Side-chain swaps in a minibinder for a molybdopterin synthase sulfur carrier subunit

The target is the molybdopterin synthase sulfur carrier subunit from unclassified Desulfobacteraceae.

Target sequence: MDKASKVETTFYGLLKRVFQEEKKQVDLSKALNIRTLLLGLCNSRERHDRIFDEYGNVRQNISIFINGRNILFLKGLETELNAGDSVAIFPPMAGG

Starting binder sequence: DDEEEEADAYLDMLEFMLYYVERGYRRAGSNDEEDRDFRRLLRRLRRAKREVKKRKVTKKTRRLVRRAMRDYNRFQARLFRRRRR

Predicted starting complex, target first:
Amino acid sequence: MDKASKVETTFYGLLKRVFQEEKKQVDLSKALNIRTLLLGLCNSRERHDRIFDEYGNVRQNISIFINGRNILFLKGLETELNAGDSVAIFPPMAGG
Amino acid sequence: DDEEEEADAYLDMLEFMLYYVERGYRRAGSNDEEDRDFRRLLRRLRRAKREVKKRKVTKKTRRLVRRAMRDYNRFQARLFRRRRR
């Protein structure tokens, strides 16, 4: 595997326990955009249900950043990934 | 405790944003307007962090954090558009 073709995914808060990692290198051959990255990471029902709602949308108040930029201001789940990108995933934060 | 966990999540987010604001400022080749925007955003993020550390999550600190996060996202979006040209 070519390590130069990877993205680093960082999990925050409770997601560290759900994914059993704080940081994970993900091969670009398996993650062309944020959607495919998330689907690959969510390789169990528990992981899937923690990230996605019953309609297949990312749950409310989960925040996803690429290189510090919120994907909501990019192409959302269709935002493309490039080698060396840093993806950060924050859990829902209870605000009331 | 839930209050402590929520505060830690906010602090993680604020530290994450501070990292990118501080590094983004140096890499942006700033002009006077961008420089003022970076300094203002840095102050707001640092204030929000101090207040969450001191008071945890309250109605007031939640508002400070939400404002700082909104400003961060808007600033990053504006910087990205300008740099693409």

All structures and binding outcomes here are computed predictions, and none comes from experiment.

1. Consider Asp12Glu, Phe16Ala and Phe80Leu in the binder. Relative to the incumbent, the starting design, predicted affinity is sharply lowered. The mutant cannot be placed reliably on the target. In the incumbent, Asp12 meets target Tyr12, Phe80 meets target Arg69, and Phe16 covers target Phe65, Gly68, Ala88 and Phe90. Stripping the ring from this hydrophobic patch is a plausible cause, though not an isolated one.

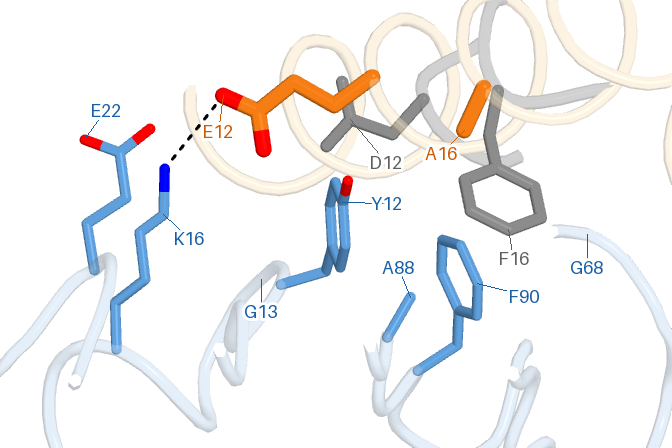
Phe16Ala and Asp12Glu near target Tyr12, Ala88 and Phe90, with old side chains gray, new ones orange and target residues blue. Throughout, dashed lines are the polar contacts of just the one model drawn; the text counts only contacts that most of the models share.

2. Think of Glu6Ile, Tyr10Leu and Tyr20Phe as neutral for predicted binding. Leu10 keeps the contact with target Met93, and Phe20 those with target Asn67 and Gly68, suggesting that neither tyrosine hydroxyl is essential here. Position 6 trades target Ala94 for a glancing touch on Met93. The incumbent stays.

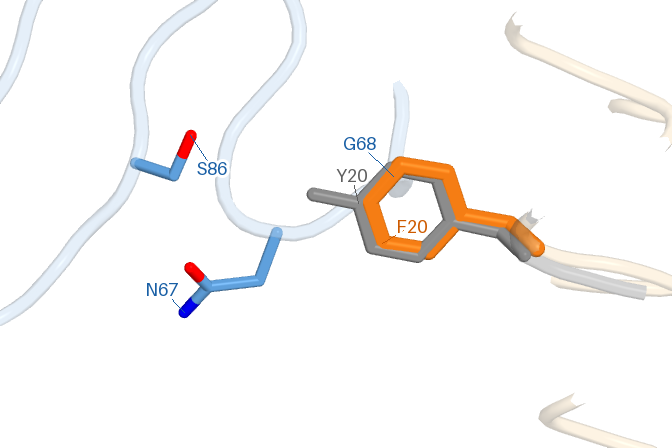
Tyr20Phe beside target Asn67, Gly68 and Ser86.

3. For Asp12Asn, Phe16Tyr and Met17Pro, the affinity prediction is a steep decline from the incumbent. No dependable binding mode emerges. Proline may disrupt the binder's first helix where Met17 rested on target Phe65, and Tyr16 would bring a hydroxyl to a nonpolar patch, but these effects cannot be separated.

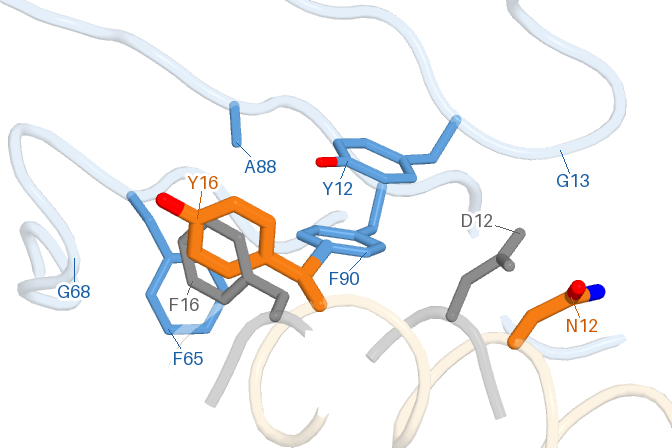
Phe16Tyr and Asp12Asn with target Tyr12, Phe65, Ala88 and Phe90.

4. As far as modelled binding goes, Met13Leu, Tyr20Thr and Arg62Thr are neutral. Leu13 fills methionine's place against target Phe65, Phe90 and Met93, as suits a similarly sized hydrophobic residue. Thr20 only grazes target Gly68, which binder Phe16 no longer covers, and Thr62 only brushes target Ala94. The swaps are not kept.

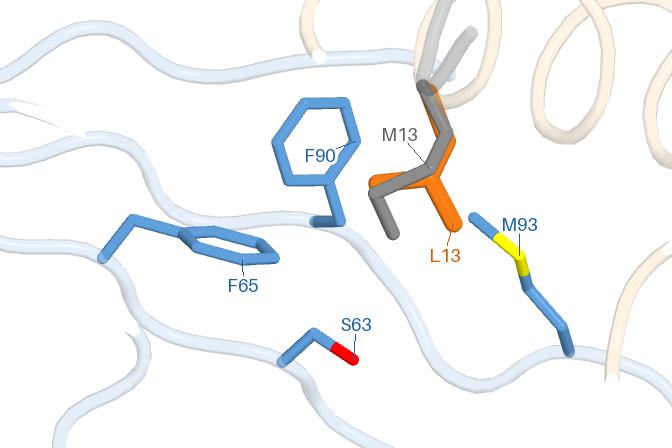
Met13Leu among target Ser63, Phe65, Phe90 and Met93.

5. Consider Met13Trp, Tyr20Leu and Asn73His. Predicted affinity falls far below the incumbent's. The model finds no trustworthy arrangement for the pair. Tryptophan may be too bulky for the site formed by target Phe65, Phe90 and Met93, although the mutant also alters the residues facing target Asn67 and Gly68 (binder position 20) and Asn70 and Phe73 (binder position 73).

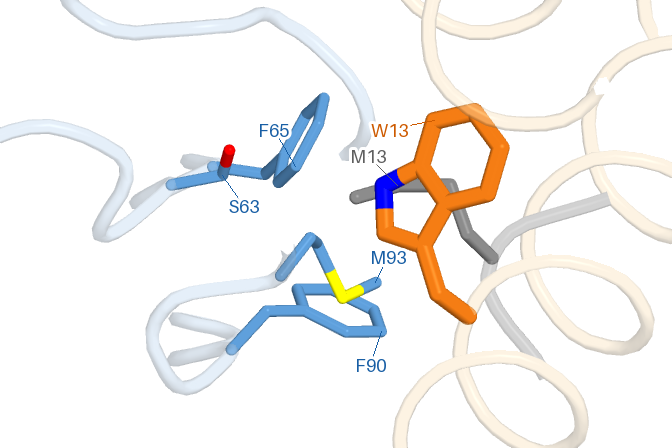
Met13Trp with target Ser63, Phe65, Phe90 and Met93.

6. Think of Phe16Gln as a large downgrade to predicted binding. Where the ring lay firmly against target Phe65, Gly68, Ala88 and Phe90, glutamine only skims the patch. New contacts from binder Glu5 to target Gly13 and Leu14, and from binder Gln76 to target Arg69, do not compensate. This lone swap suggests that the patch needs a large nonpolar partner.

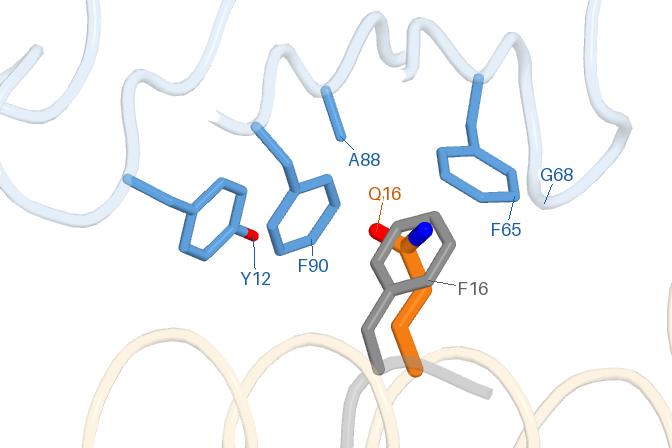
Phe16Gln facing target Tyr12, Phe65, Ala88 and Phe90.

7. For Arg62Lys, computed affinity shows no real departure from the incumbent. Arginine brushes target Gly95 and Gly96, and lysine brushes Ala94 and Gly95. Both are long and positive, and neither appears to grip the target's tail. Arg62 stays.

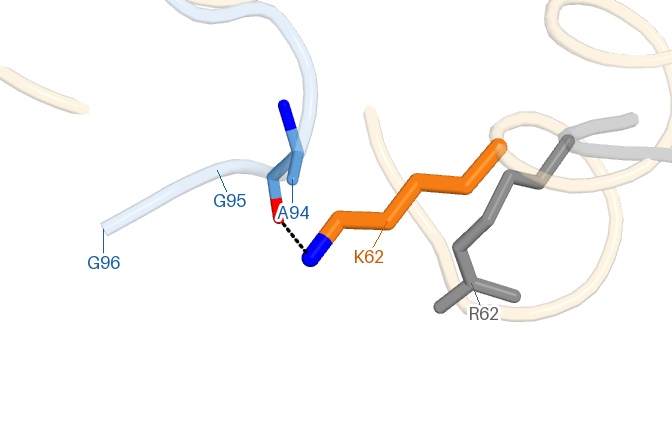
Arg62Lys near target Ala94, Gly95 and Gly96.

8. As far as predicted binding goes, Ala9Val, Tyr20Thr and Ala77Val are detrimental. Position 9 moves from target Met93 to Pro91, Thr20 keeps only a faint hold on target Gly68, and Val77 still meets target Phe73. Binder Asn73 loses target Asn70. Since Thr20 was tolerated in mutant 4, suspicion falls on the valines, whose branching suits helices poorly.

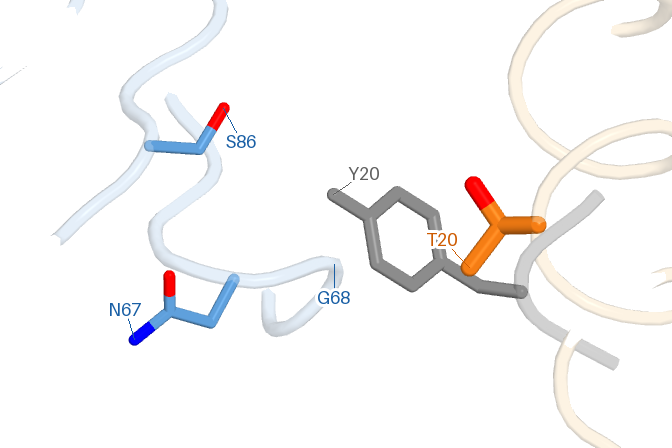
Tyr20Thr beside target Asn67, Gly68 and Ser86.

9. Consider Ala9Leu. Relative to the incumbent, predicted affinity is raised. Alanine reaches only target Met93, whereas leucine also lies against Tyr12 and Pro91. The longer side chain probably buries more nonpolar surface while remaining comfortable in a helix. This mutant becomes the incumbent.

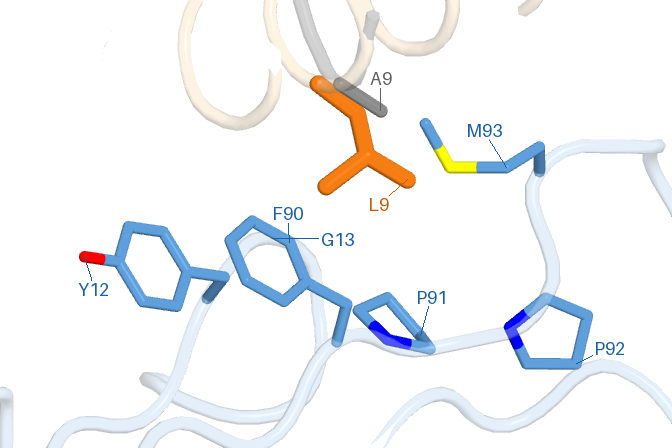
Ala9Leu with target Tyr12, Pro91 and Met93.

10. Think of Leu9Tyr, Tyr10Val and Tyr20Phe as a downgrade to modelled binding. Tyr9 adds target Gly13 and Phe90 and a hydrogen bond to the Pro91 backbone, while Val10 and Phe20 keep their predecessors' partners. Binder Asp12 gains a salt bridge to target Lys16. However, binder Met13 loses target Met93 and binder Met17 loses target Phe65. The larger ring may displace its neighbours, but the contacts do not settle the cause. Leu9 stays.

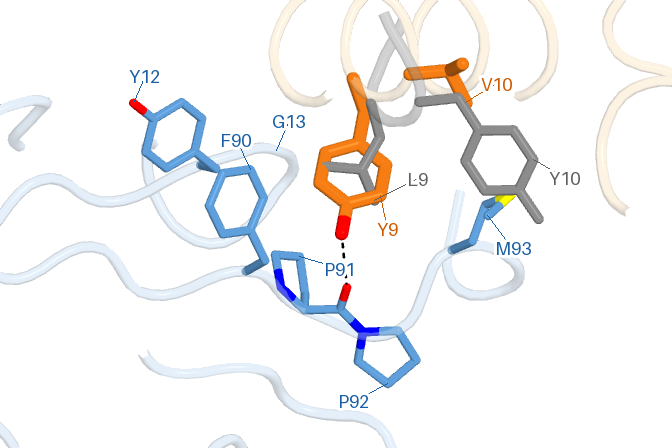
Leu9Tyr and Tyr10Val near target Tyr12, Gly13, Phe90, Pro91 and Met93.

11. For Met13Phe, the affinity prediction is essentially level with the incumbent. The ring takes over methionine's contacts with target Phe65, Phe90 and Met93, while binder Met17 lets go of target Phe65. The site evidently accepts an aromatic residue without rewarding it here, and Met13 stays.

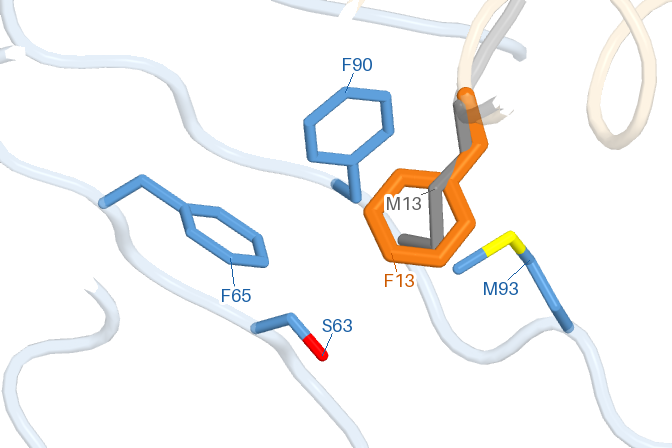
Met13Phe among target Ser63, Phe65, Phe90 and Met93.

12. As far as computed binding goes, Met13Leu, Tyr20Glu and Arg84Gly are neutral. Leucine again preserves the contacts of Met13. Glu20 retains target Gly68 but not Asn67 and forms no salt bridge, and binder Phe16 loses target Gly68. Position 84, in a binder loop, has no lasting contact before or after. The incumbent is unchanged.

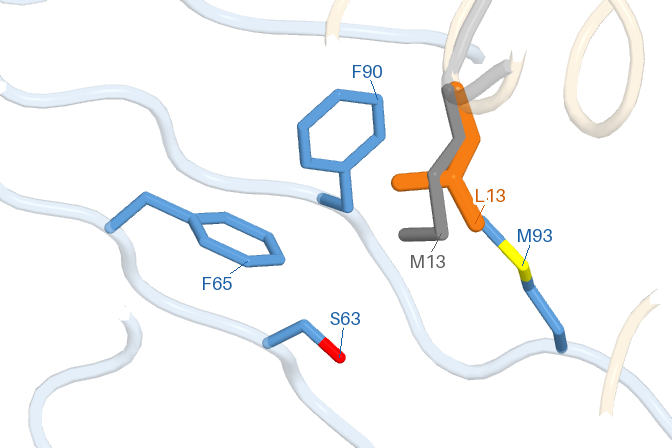
Met13Leu with target Ser63, Phe65, Phe90 and Met93.

13. Consider Tyr20Asp. Predicted affinity is lowered relative to the incumbent. Position 20 leaves target Asn67 and Gly68 for a salt bridge with Arg69 and a hydrogen bond to the Asn70 backbone, and binder Leu9 gains target Gly13 and Phe90. Meanwhile binder Met17 and Tyr72 both lose target Phe65, and Tyr72 loses its hydrogen bond to the target Gly68 backbone. These losses may outweigh the new polar contacts. The swap is not kept.

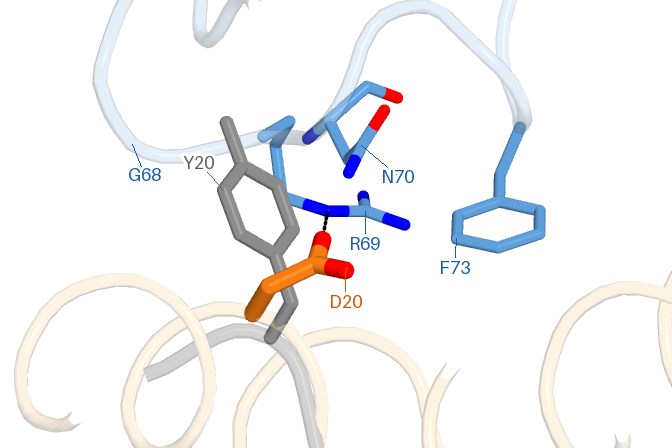
Tyr20Asp with target Gly68, Arg69, Asn70 and Phe73, the old binder laid onto the new pose.

14. Think of Met13Arg, Tyr20Trp and Ala77Met as neutral for predicted binding. Arg13 still lies against target Phe65, Phe90 and Met93, presumably through its aliphatic stem. Trp20 extends to target Ser86 and Met77 stays on target Phe73, while binder Met17 loses target Phe65. The added bulk brings no net gain, and the incumbent stands.

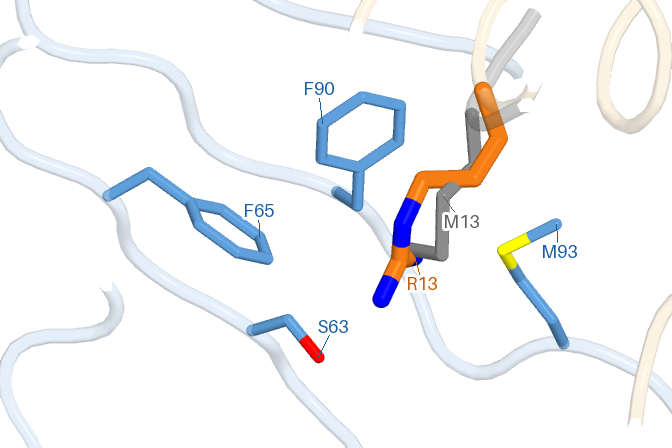
Met13Arg among target Ser63, Phe65, Phe90 and Met93.

15. For Met13Phe, Tyr20Asp and Met69Lys, the affinity prediction is an improvement over the incumbent. Phe13 adds target Ser63 to Phe65, Phe90 and Met93, and Asp20 again engages target Arg69 and the Asn70 backbone. Lys69 lightly touches target Asn61, Ser63 and Met93, where methionine made no lasting contact. Binder Leu9 trades target Pro91 for Gly13 and Phe90, and binder Tyr10 gains target Ala94.

Alone, Phe13 was neutral and Asp20 harmful. The ring may make up for binder Met17 and Tyr72 again leaving target Phe65, but Lys69 has no separate test, so the credit belongs to the combination. All three swaps join Leu9 in the new incumbent.

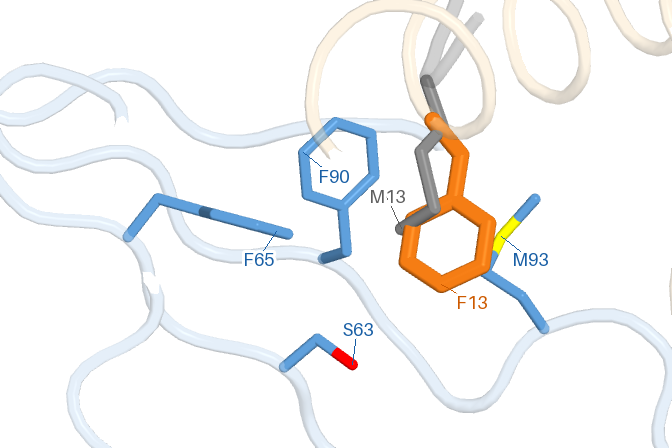
Met13Phe with target Ser63, Phe65, Phe90 and Met93.

16. As far as predicted binding goes, Asp20Ser is detrimental. Serine only grazes target Gly68, giving up the salt bridge to Arg69 and the hydrogen bond to Asn70. The binder shifts: Leu9 returns from target Gly13 and Phe90 to Pro91, Tyr10 loses target Ala94, and Glu5 pairs with target Arg17. In this background the carboxylate appears to anchor the pose, and Asp20 stays.

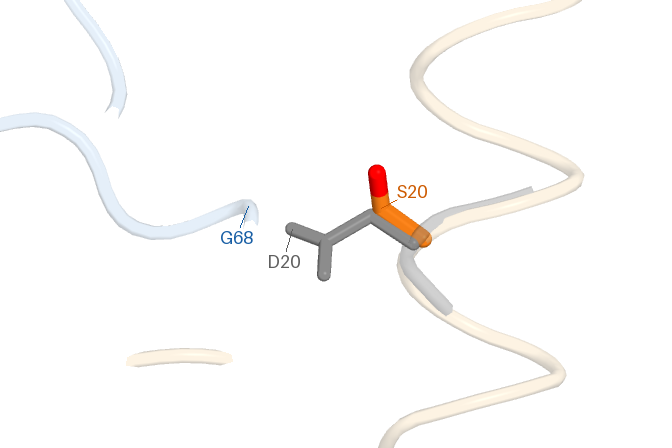
Asp20Ser near target Gly68, the old binder laid onto the new pose.

17. Consider Glu5Asp, Ala77Pro and Phe80Lys. Predicted affinity drops below the incumbent's. Position 5 loses its light touch on target Lys16, and position 77 its light touch on target Phe73. Lys80 still meets that ring, as Phe80 did, and binder Asp20 and Leu79 also reach it. Proline may distort the third helix, or lysine may be a poorer partner for the ring, but neither is isolated. The swaps are not kept.

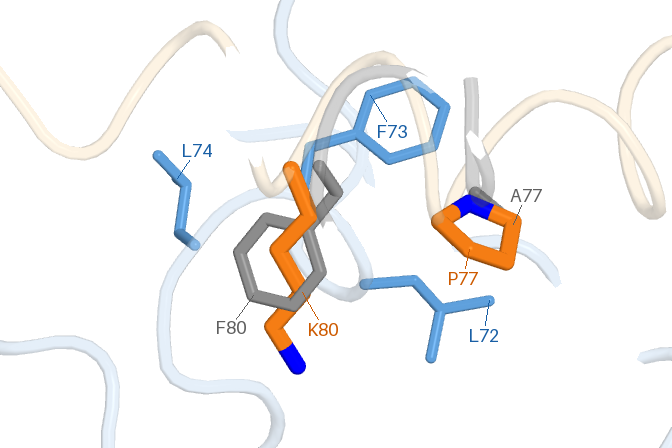
Phe80Lys and Ala77Pro near target Leu72, Phe73 and Leu74.

The best design overall is mutant 15, carrying Ala9Leu, Met13Phe, Tyr20Asp and Met69Lys. It is predicted to bind far better than the starting design, with a confidently modelled interface.

Final binder sequence: DDEEEEADLYLDFLEFMLYDVERGYRRAGSNDEEDRDFRRLLRRLRRAKREVKKRKVTKKTRRLVRRAKRDYNRFQARLFRRRRR

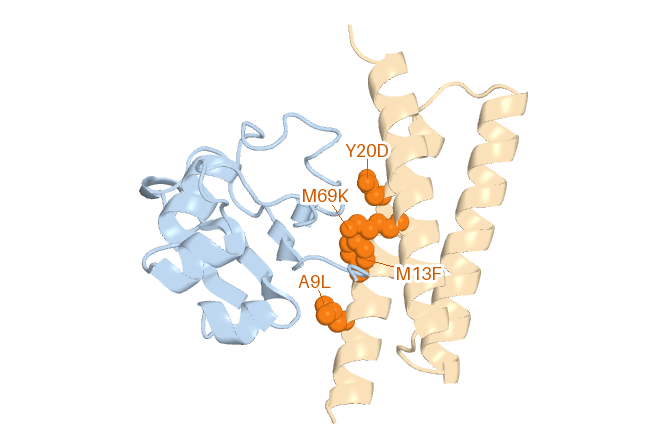
The whole final complex, with the target pale blue, the binder pale orange and side chains that differ from the start as orange spheres.

The predictions favor a binder whose first helix covers the target's hydrophobic surface at Tyr12, Phe65, Ala88, Phe90 and Met93. Binder position 16 is best left as phenylalanine, since every mutant replacing it fares far worse. Position 9 favors leucine over alanine. Position 13 needs a side chain with substantial nonpolar surface: methionine, leucine, phenylalanine and even arginine fit, with phenylalanine in the best design.

At the edge of this surface, the predictions favor Asp20 against target Arg69 and the Asn70 backbone, but only in the design that also carries Phe13 and Lys69. Binder Tyr10, Arg62 and Val65 lie against target Ala94, while binder Tyr72, Gln76 and Phe80 gather around target Phe73, with Tyr72 hydrogen bonding to target Asn70.

The clearest things to avoid are a small or polar residue at binder position 16 and the loss of Asp20 once its partners are in place. Helical prolines, Trp13, and valine or tyrosine at position 9 appear only in mutants predicted to bind worse, though always alongside other swaps.